Scientist: The target is a transglycosylase SLT domain-containing protein from Labilithrix: MLAAAIAHRAEEEAPLFKDDADRRKTTALLVAIAFRESSLRADAVGDKVRGKPTSFCAFQIHLPWGAKTREGWTGSDLLEDPDKCVAAAMRLLRVSMSVCPSHPLAWYAAGPSGCGNERAQRISRDRVALAQRLTREIPRPPEKTAGARPGVIVADRPASAPRETFLSGATP

The starting minibinder is: MIDTKGLSPLDRGEVIHRRLQRKLREEDRANGGKRNRAAEQEARAVRREARANKKDFEAFALA

Colleague: All structures and binding changes here are computed predictions, not experimental observations.

Scientist: Is binding to the target diminished in the I16Q variant?

Colleague: Yes, predicted binding is greatly diminished. Ile16, in the binder's first helix, rests against target Ile138; with glutamine, no reliable binding arrangement emerges. A polar amide probably suits this hydrophobic spot poorly.

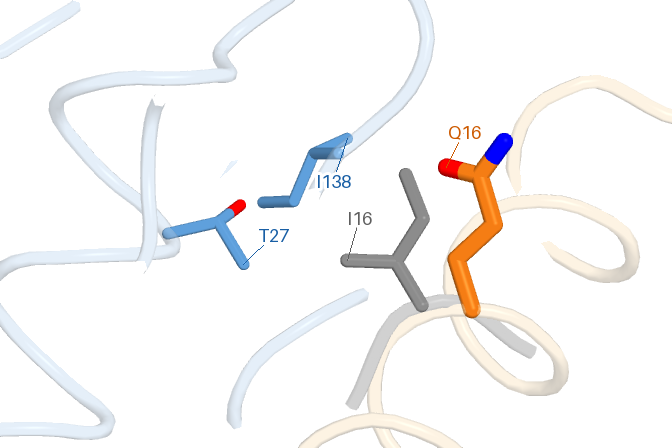
I16Q near target Thr27 and Ile138, with the old side chain gray, the new one orange and target residues blue. Only one of the repeated predictions is pictured each time, with dashes for its possible hydrogen bonds; some don't hold up in repeat predictions, and the text doesn't count them.

Scientist: True or false: the E40D, R51K, F60S variant binds less tightly than the parent sequence.

Colleague: True, it is predicted to bind far less tightly. In the second helix, the shorter Asp40 loses hydrogen bonding to target Ser39, and Lys51 trades target Val49 for His62. In the third, Ser60 gives up phenylalanine's packing against target His62, Tyr108 and Gly111. Any of these could contribute.

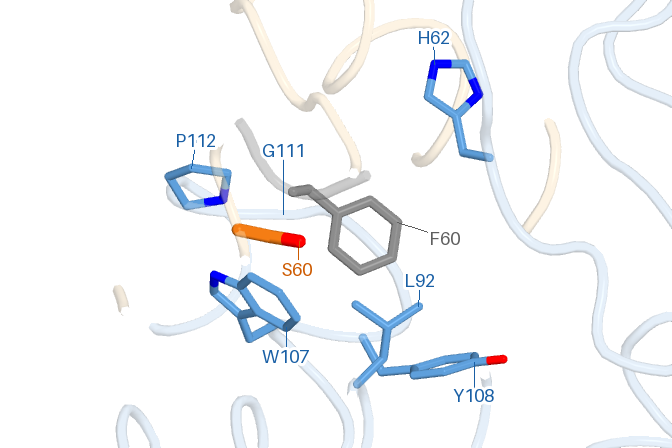
F60S with target His62, Leu92, Tyr108 and Gly111.

Scientist: Say what Q21F does to the interaction.

Colleague: It tightens the modelled interaction. Gln21, in the first helix, touches only target Leu40, whereas phenylalanine also reaches Leu2, Ala3, Ile6 and Val31. The ring apparently fills a hydrophobic patch that glutamine leaves underused. This variant becomes the parent sequence.

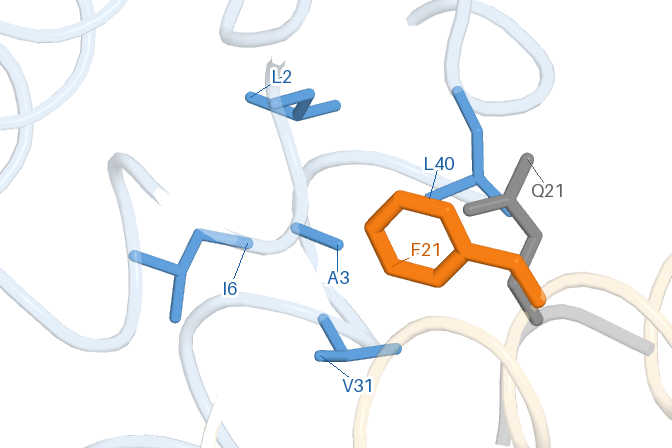
Q21F among target Leu2, Ala3, Ile6, Val31 and Leu40.

Scientist: Describe how the R18W, E42Q, F60T variant binds compared with the parent sequence.

Colleague: It is predicted to bind more weakly. Neutral Gln42 loses the salt bridges to target Arg119 and Arg122. Thr60 keeps only target Trp107 from phenylalanine's broad footprint, while Trp18, like arginine, just grazes target Ala3. Lost charge pairing and packing are both plausible causes.

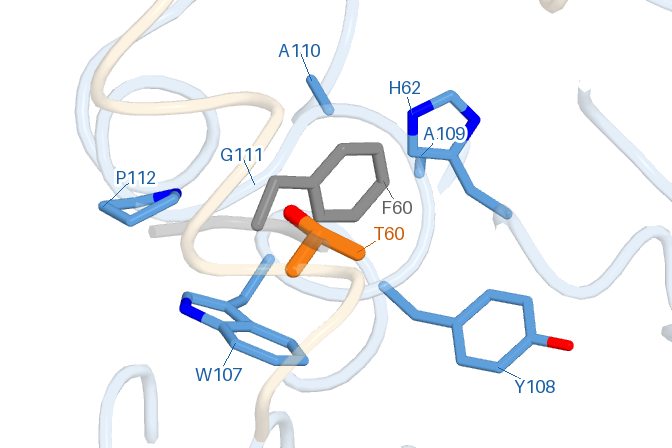
F60T with target His62, Trp107, Tyr108 and Gly111.

Scientist: Would the M1E, L10R, N36Y variant outcompete the parent sequence?

Colleague: No, it is expected to lose by a wide margin. Asn36, in the second helix, hydrogen-bonds to target Arg36, Ser39 and the Phe35 backbone; tyrosine merely leans on Arg36. Arg10 retains target His8 but loses leucine's contacts with Ala7 and Glu11. Binder position 1 has no lasting contact either way.

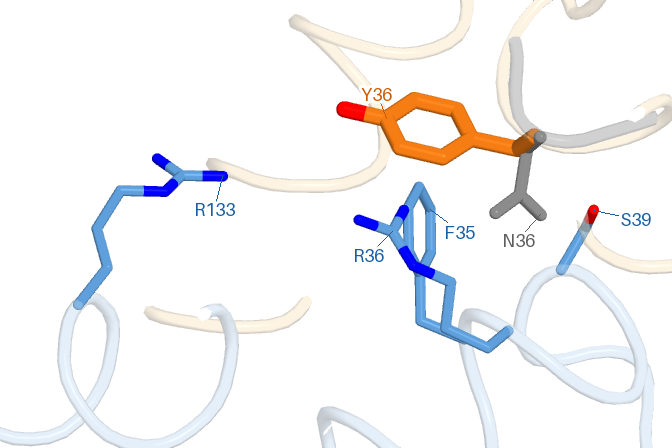
N36Y beside target Phe35, Arg36 and Ser39.

Scientist: Is binding diminished in the R18I, R19Y, L24W variant?

Colleague: Yes, sharply in the prediction, which cannot place the binder reliably. Leu24 sits against target Phe35 and Leu134, while the binder's Arg18 and Arg19 make little contact. Tryptophan may be too bulky there, though that swap is not isolated.

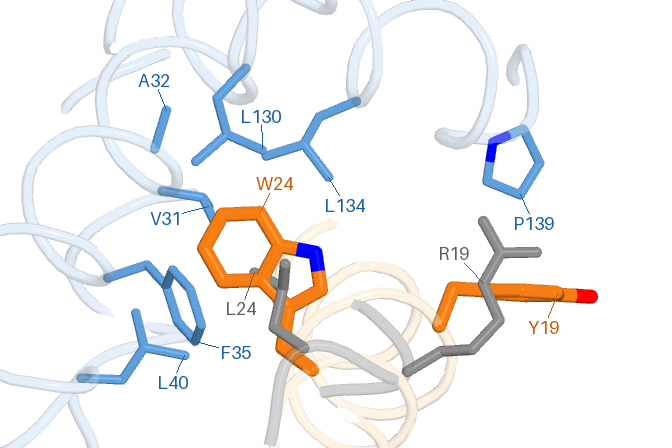
L24W and R19Y with target Phe35, Leu134 and Pro139.

Scientist: True or false: the E42D, R47P, L62Y variant binds less tightly than the parent sequence.

Colleague: True, computed binding is weaker, and the binder shifts. Asp42 loses the salt bridges to target Arg119 and Arg122, suggesting that reach matters alongside charge. Pro47 loses those to target Glu37 and Asp47, and may distort the second helix. Tyr62 drops a glancing contact with target Arg70.

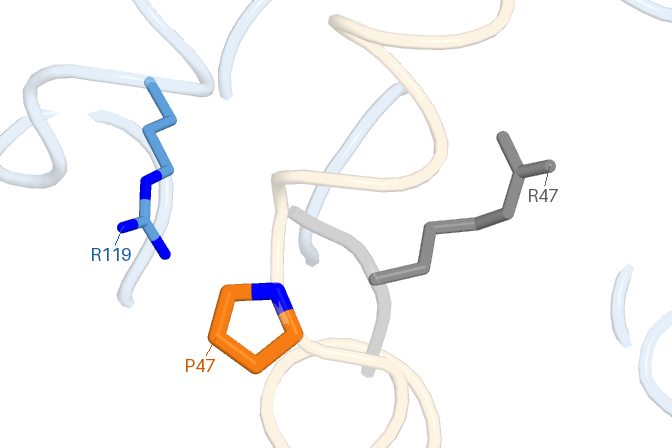
R47P with target Arg119, the old binder overlaid on the new pose.

Scientist: Say what K5W, P9Y and D28F do to the interaction.

Colleague: They loosen the predicted interaction. Trp5 gains contact with target Asp22 and Ile138, Tyr9 reaches target His8, and Phe28 meets target Phe35 as aspartate does. However, binder Arg12 loses its hold on target Pro139 and Pro141, and binder Leu10 leaves His8. These losses may outweigh the added aromatic contacts.

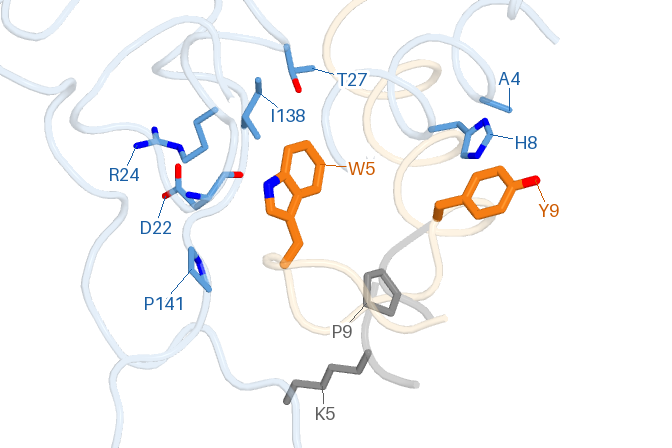
K5W and P9Y with target His8, Asp22 and Ile138, the old binder overlaid on the new pose.

Scientist: How does the R18Y variant bind compared with the parent sequence?

Colleague: More weakly, by prediction. Tyrosine loses arginine's faint touch on target Ala3. Binder Glu14 also leaves Ala3, and binder Arg12 releases target Pro139 and Pro141, so the cost may be indirect.

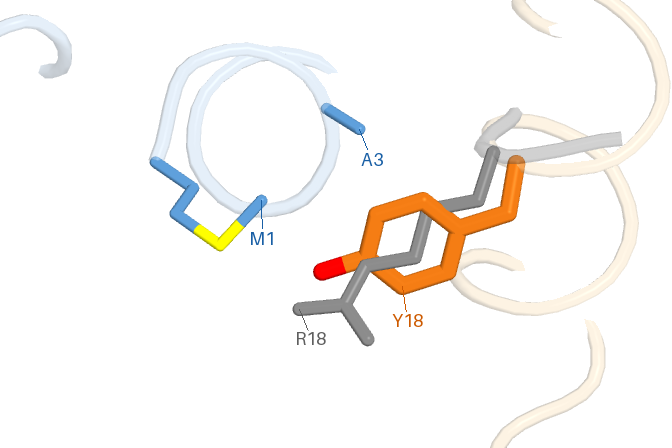
R18Y near target Met1 and Ala3.

Scientist: Would the K5E, E40Q, F60Q variant outcompete the parent sequence?

Colleague: Yes, the predictions suggest it would. Gln60 exchanges some aromatic packing for hydrogen bonds to the backbone of target Trp107 and Tyr108; its length may allow bonds that serine and threonine miss. Gln40 keeps the bond to target Ser39 and adds contact with Glu37, perhaps because charge repulsion is relieved. Binder position 5 stays unengaged. No swap earns sole credit, and all enter the parent sequence.

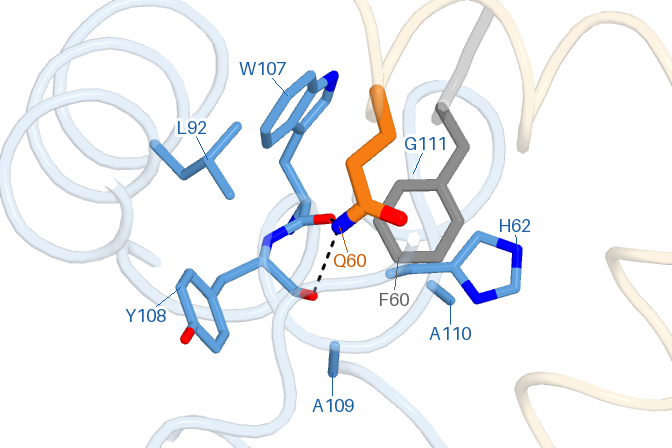
F60Q with target His62, Trp107, Tyr108 and Gly111.

Scientist: Is binding diminished in the R19K, F21Y, R47E variant?

Colleague: Yes, modelled binding falls steeply. Tyr21 keeps only target Leu40 from the hydrophobic patch, where its hydroxyl may be hard to bury. Glu47 hydrogen-bonds to target His62, but forfeits arginine's salt bridges and puts negative charge beside target Asp47. Lys19 loses only marginal contacts.

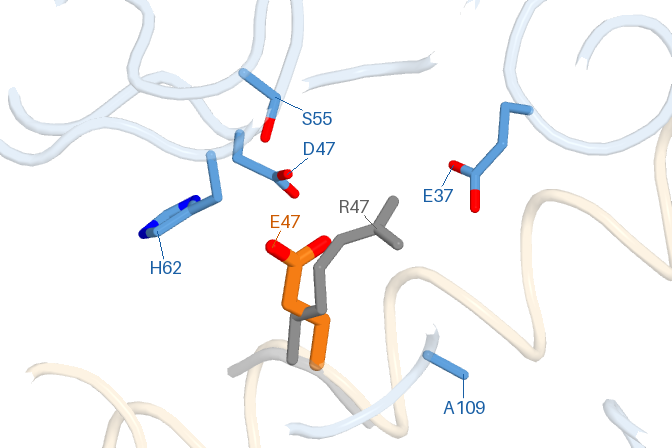
R47E with target Glu37, Asp47 and His62.

Scientist: True or false: the R12A, L24Q, D56E variant binds less tightly than the parent sequence.

Colleague: True, far less tightly in the prediction, with no dependable arrangement to inspect. In the parent sequence, Arg12 bonds to the backbone of target Pro139 and Arg140, Leu24 covers target Phe35 and Leu134, and Asp56 bonds to target Ser113. Disturbing any of these could matter.

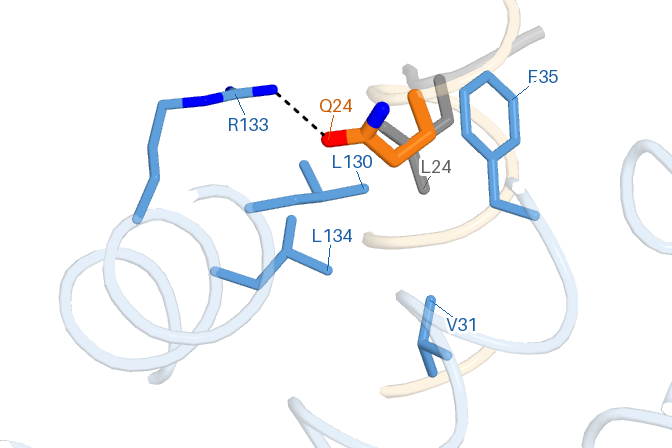
L24Q near target Phe35, Leu130 and Leu134.

Scientist: Say what H17V, R48K and E58L do to the interaction.

Colleague: They tighten the computed interaction. Val17 keeps target Ala3 and Ile6, although histidine's backbone hydrogen bond and other contacts disappear. Leu58 reaches target Trp65, where glutamate has no steady partner, and binder position 48 stays unengaged. Better hydrophobic matching at 17, 58 or both may explain the gain. All three swaps join the parent sequence.

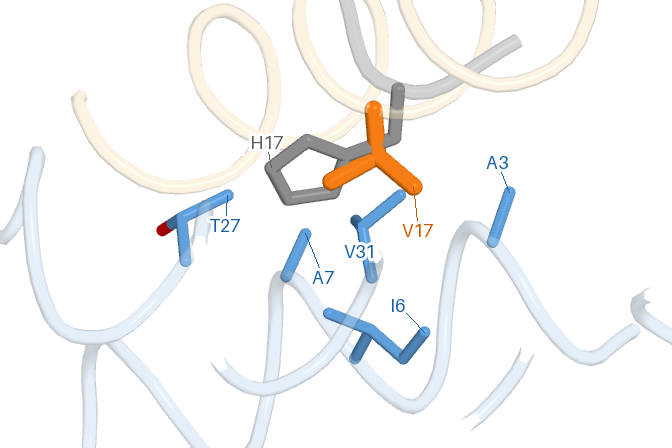
H17V with target Ala3, Ile6, Ala7 and Thr27.

Scientist: Describe how the L24K, R25K, R35I variant binds compared with the parent sequence.

Colleague: It is expected to bind more weakly. Lys24 still lies against target Phe35 and Leu134, but charge on that nonpolar surface is probably costly. Lys25 retains target Leu40. Ile35 escapes a repulsion from target Arg36 while sacrificing a salt bridge to target Asp126.

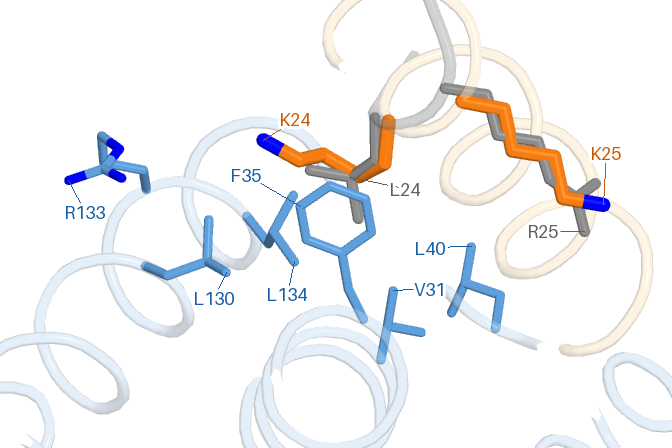
L24K and R25K with target Phe35, Leu40 and Leu134.

Scientist: Would the L20V, N36Y, A61V variant outcompete the parent sequence?

Colleague: No, it is predicted to lose heavily. Tyr36 touches target Ser38 and Ser39 but again lacks asparagine's hydrogen bonds. The smaller Val20 exchanges target Val31 and Ile138 for Leu134, and Val61 settles against target Pro64. Both variants carrying N36Y fare very poorly, which implicates that swap without isolating it.

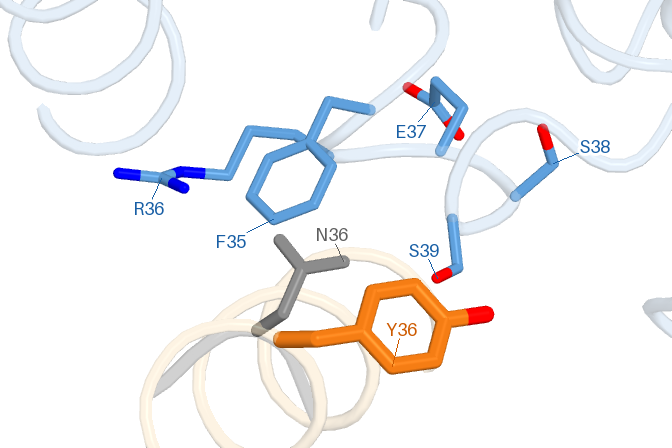
N36Y with target Phe35, Arg36, Ser38 and Ser39.

Scientist: Is binding diminished in the V17I, L20Q, Q60M variant?

Colleague: Yes, predicted binding is diminished. Ile17 adds target Ala7, Thr27 and Val31. Gln20 bonds to the backbone of target Leu134 but leaves Val31, bringing polarity to a hydrophobic site. Met60 touches target Gly111 and cannot reproduce glutamine's bonds to the target backbone at His62 and Tyr108. Either loss could be responsible.

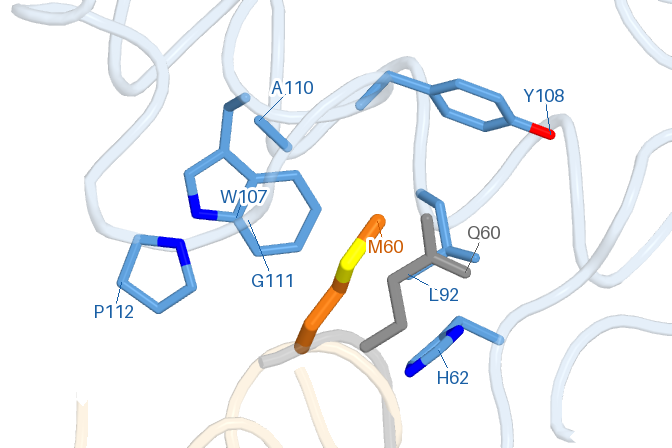
Q60M with target His62, Trp107, Tyr108 and Gly111.

Scientist: True or false: the E42K, R51Y, D56E variant binds less tightly than the parent sequence.

Colleague: True, as modelled. Lys42 reverses the charge that pairs with target Arg119 and Arg122, a likely penalty. Tyr51 leaves target Lys48 and Val49 for His62. Glu56 still bonds to target Ser113, though no longer to its backbone.

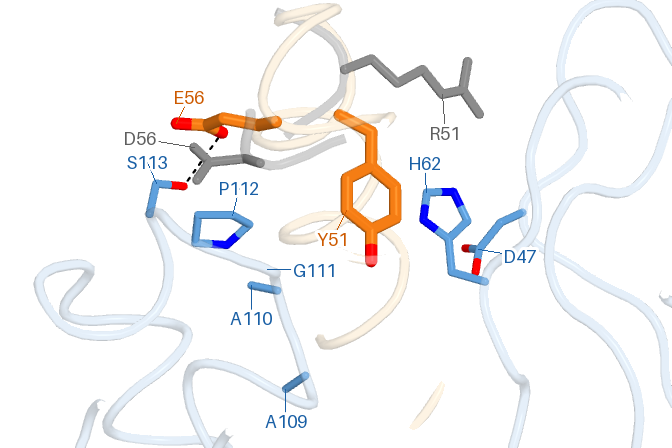
D56E and R51Y with target His62, Pro112 and Ser113.

Scientist: Say what A63T does to the interaction.

Colleague: Nothing notable; the predicted interaction holds. The binder's terminal residue keeps its contact with target Trp107 and adds Val95. Its hydrogen bond to target Arg91 uses the binder's backbone, which may explain the tolerance. The parent sequence stays unchanged.

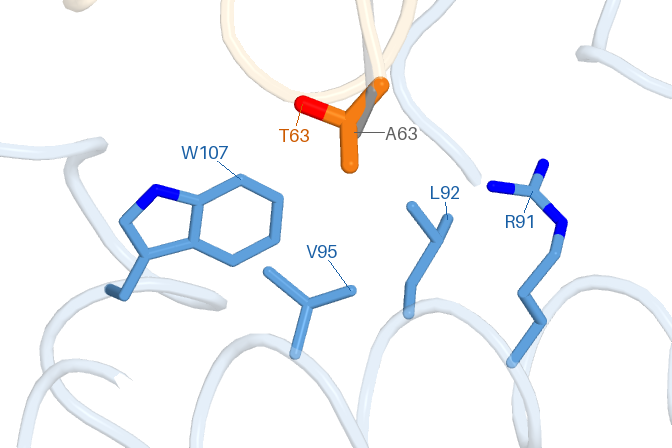
A63T with target Arg91, Val95 and Trp107.

Scientist: Which design is best overall?

Colleague: The one carrying K5E, H17V, Q21F, E40Q, R48K, E58L and F60Q, predicted to bind far better than the start: MIDTEGLSPLDRGEVIVRRLFRKLREEDRANGGKRNRAAQQEARAVRKEARANKKDFLAQALA

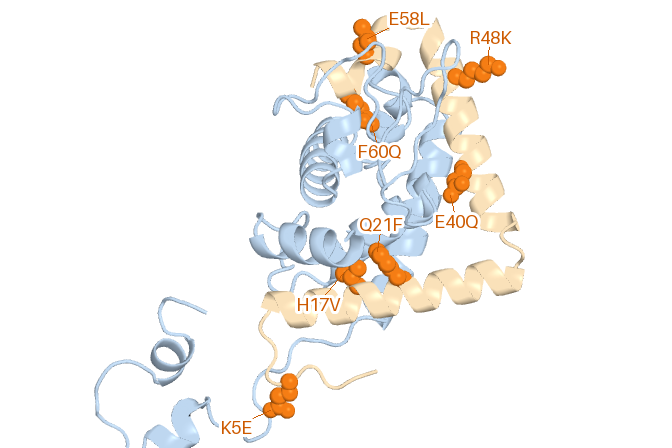
The final complex, with the target pale blue, the binder pale orange and side chains that differ from the start as orange spheres.

Scientist: What does this target want from a binder?

Colleague: The predictions favor a hydrophobic face on the first helix: Ile16, Val17, Leu20, Phe21 and Leu24, against target Ala3, Ile6, Val31, Phe35, Leu134 and Ile138. Single swaps support Ile16, Phe21 and the peripheral Arg18; most other preferences are inferred from combined swaps.

In the second helix, they favor amides at 36 and 40 near target Ser39, glutamate at 42 facing target Arg119 and Arg122, and arginine at 47 facing target Asp47. In the third, they favor Gln60 bonding to the target backbone and possibly Leu58 against target Trp65.

They disfavor polar side chains on the hydrophobic face, tyrosine at 21 or 36, tryptophan at 24, reversed charges at 42 or 47, proline in the second helix, and short side chains at 60. Added contacts alone do not ensure tighter predicted binding, especially when existing ones are lost.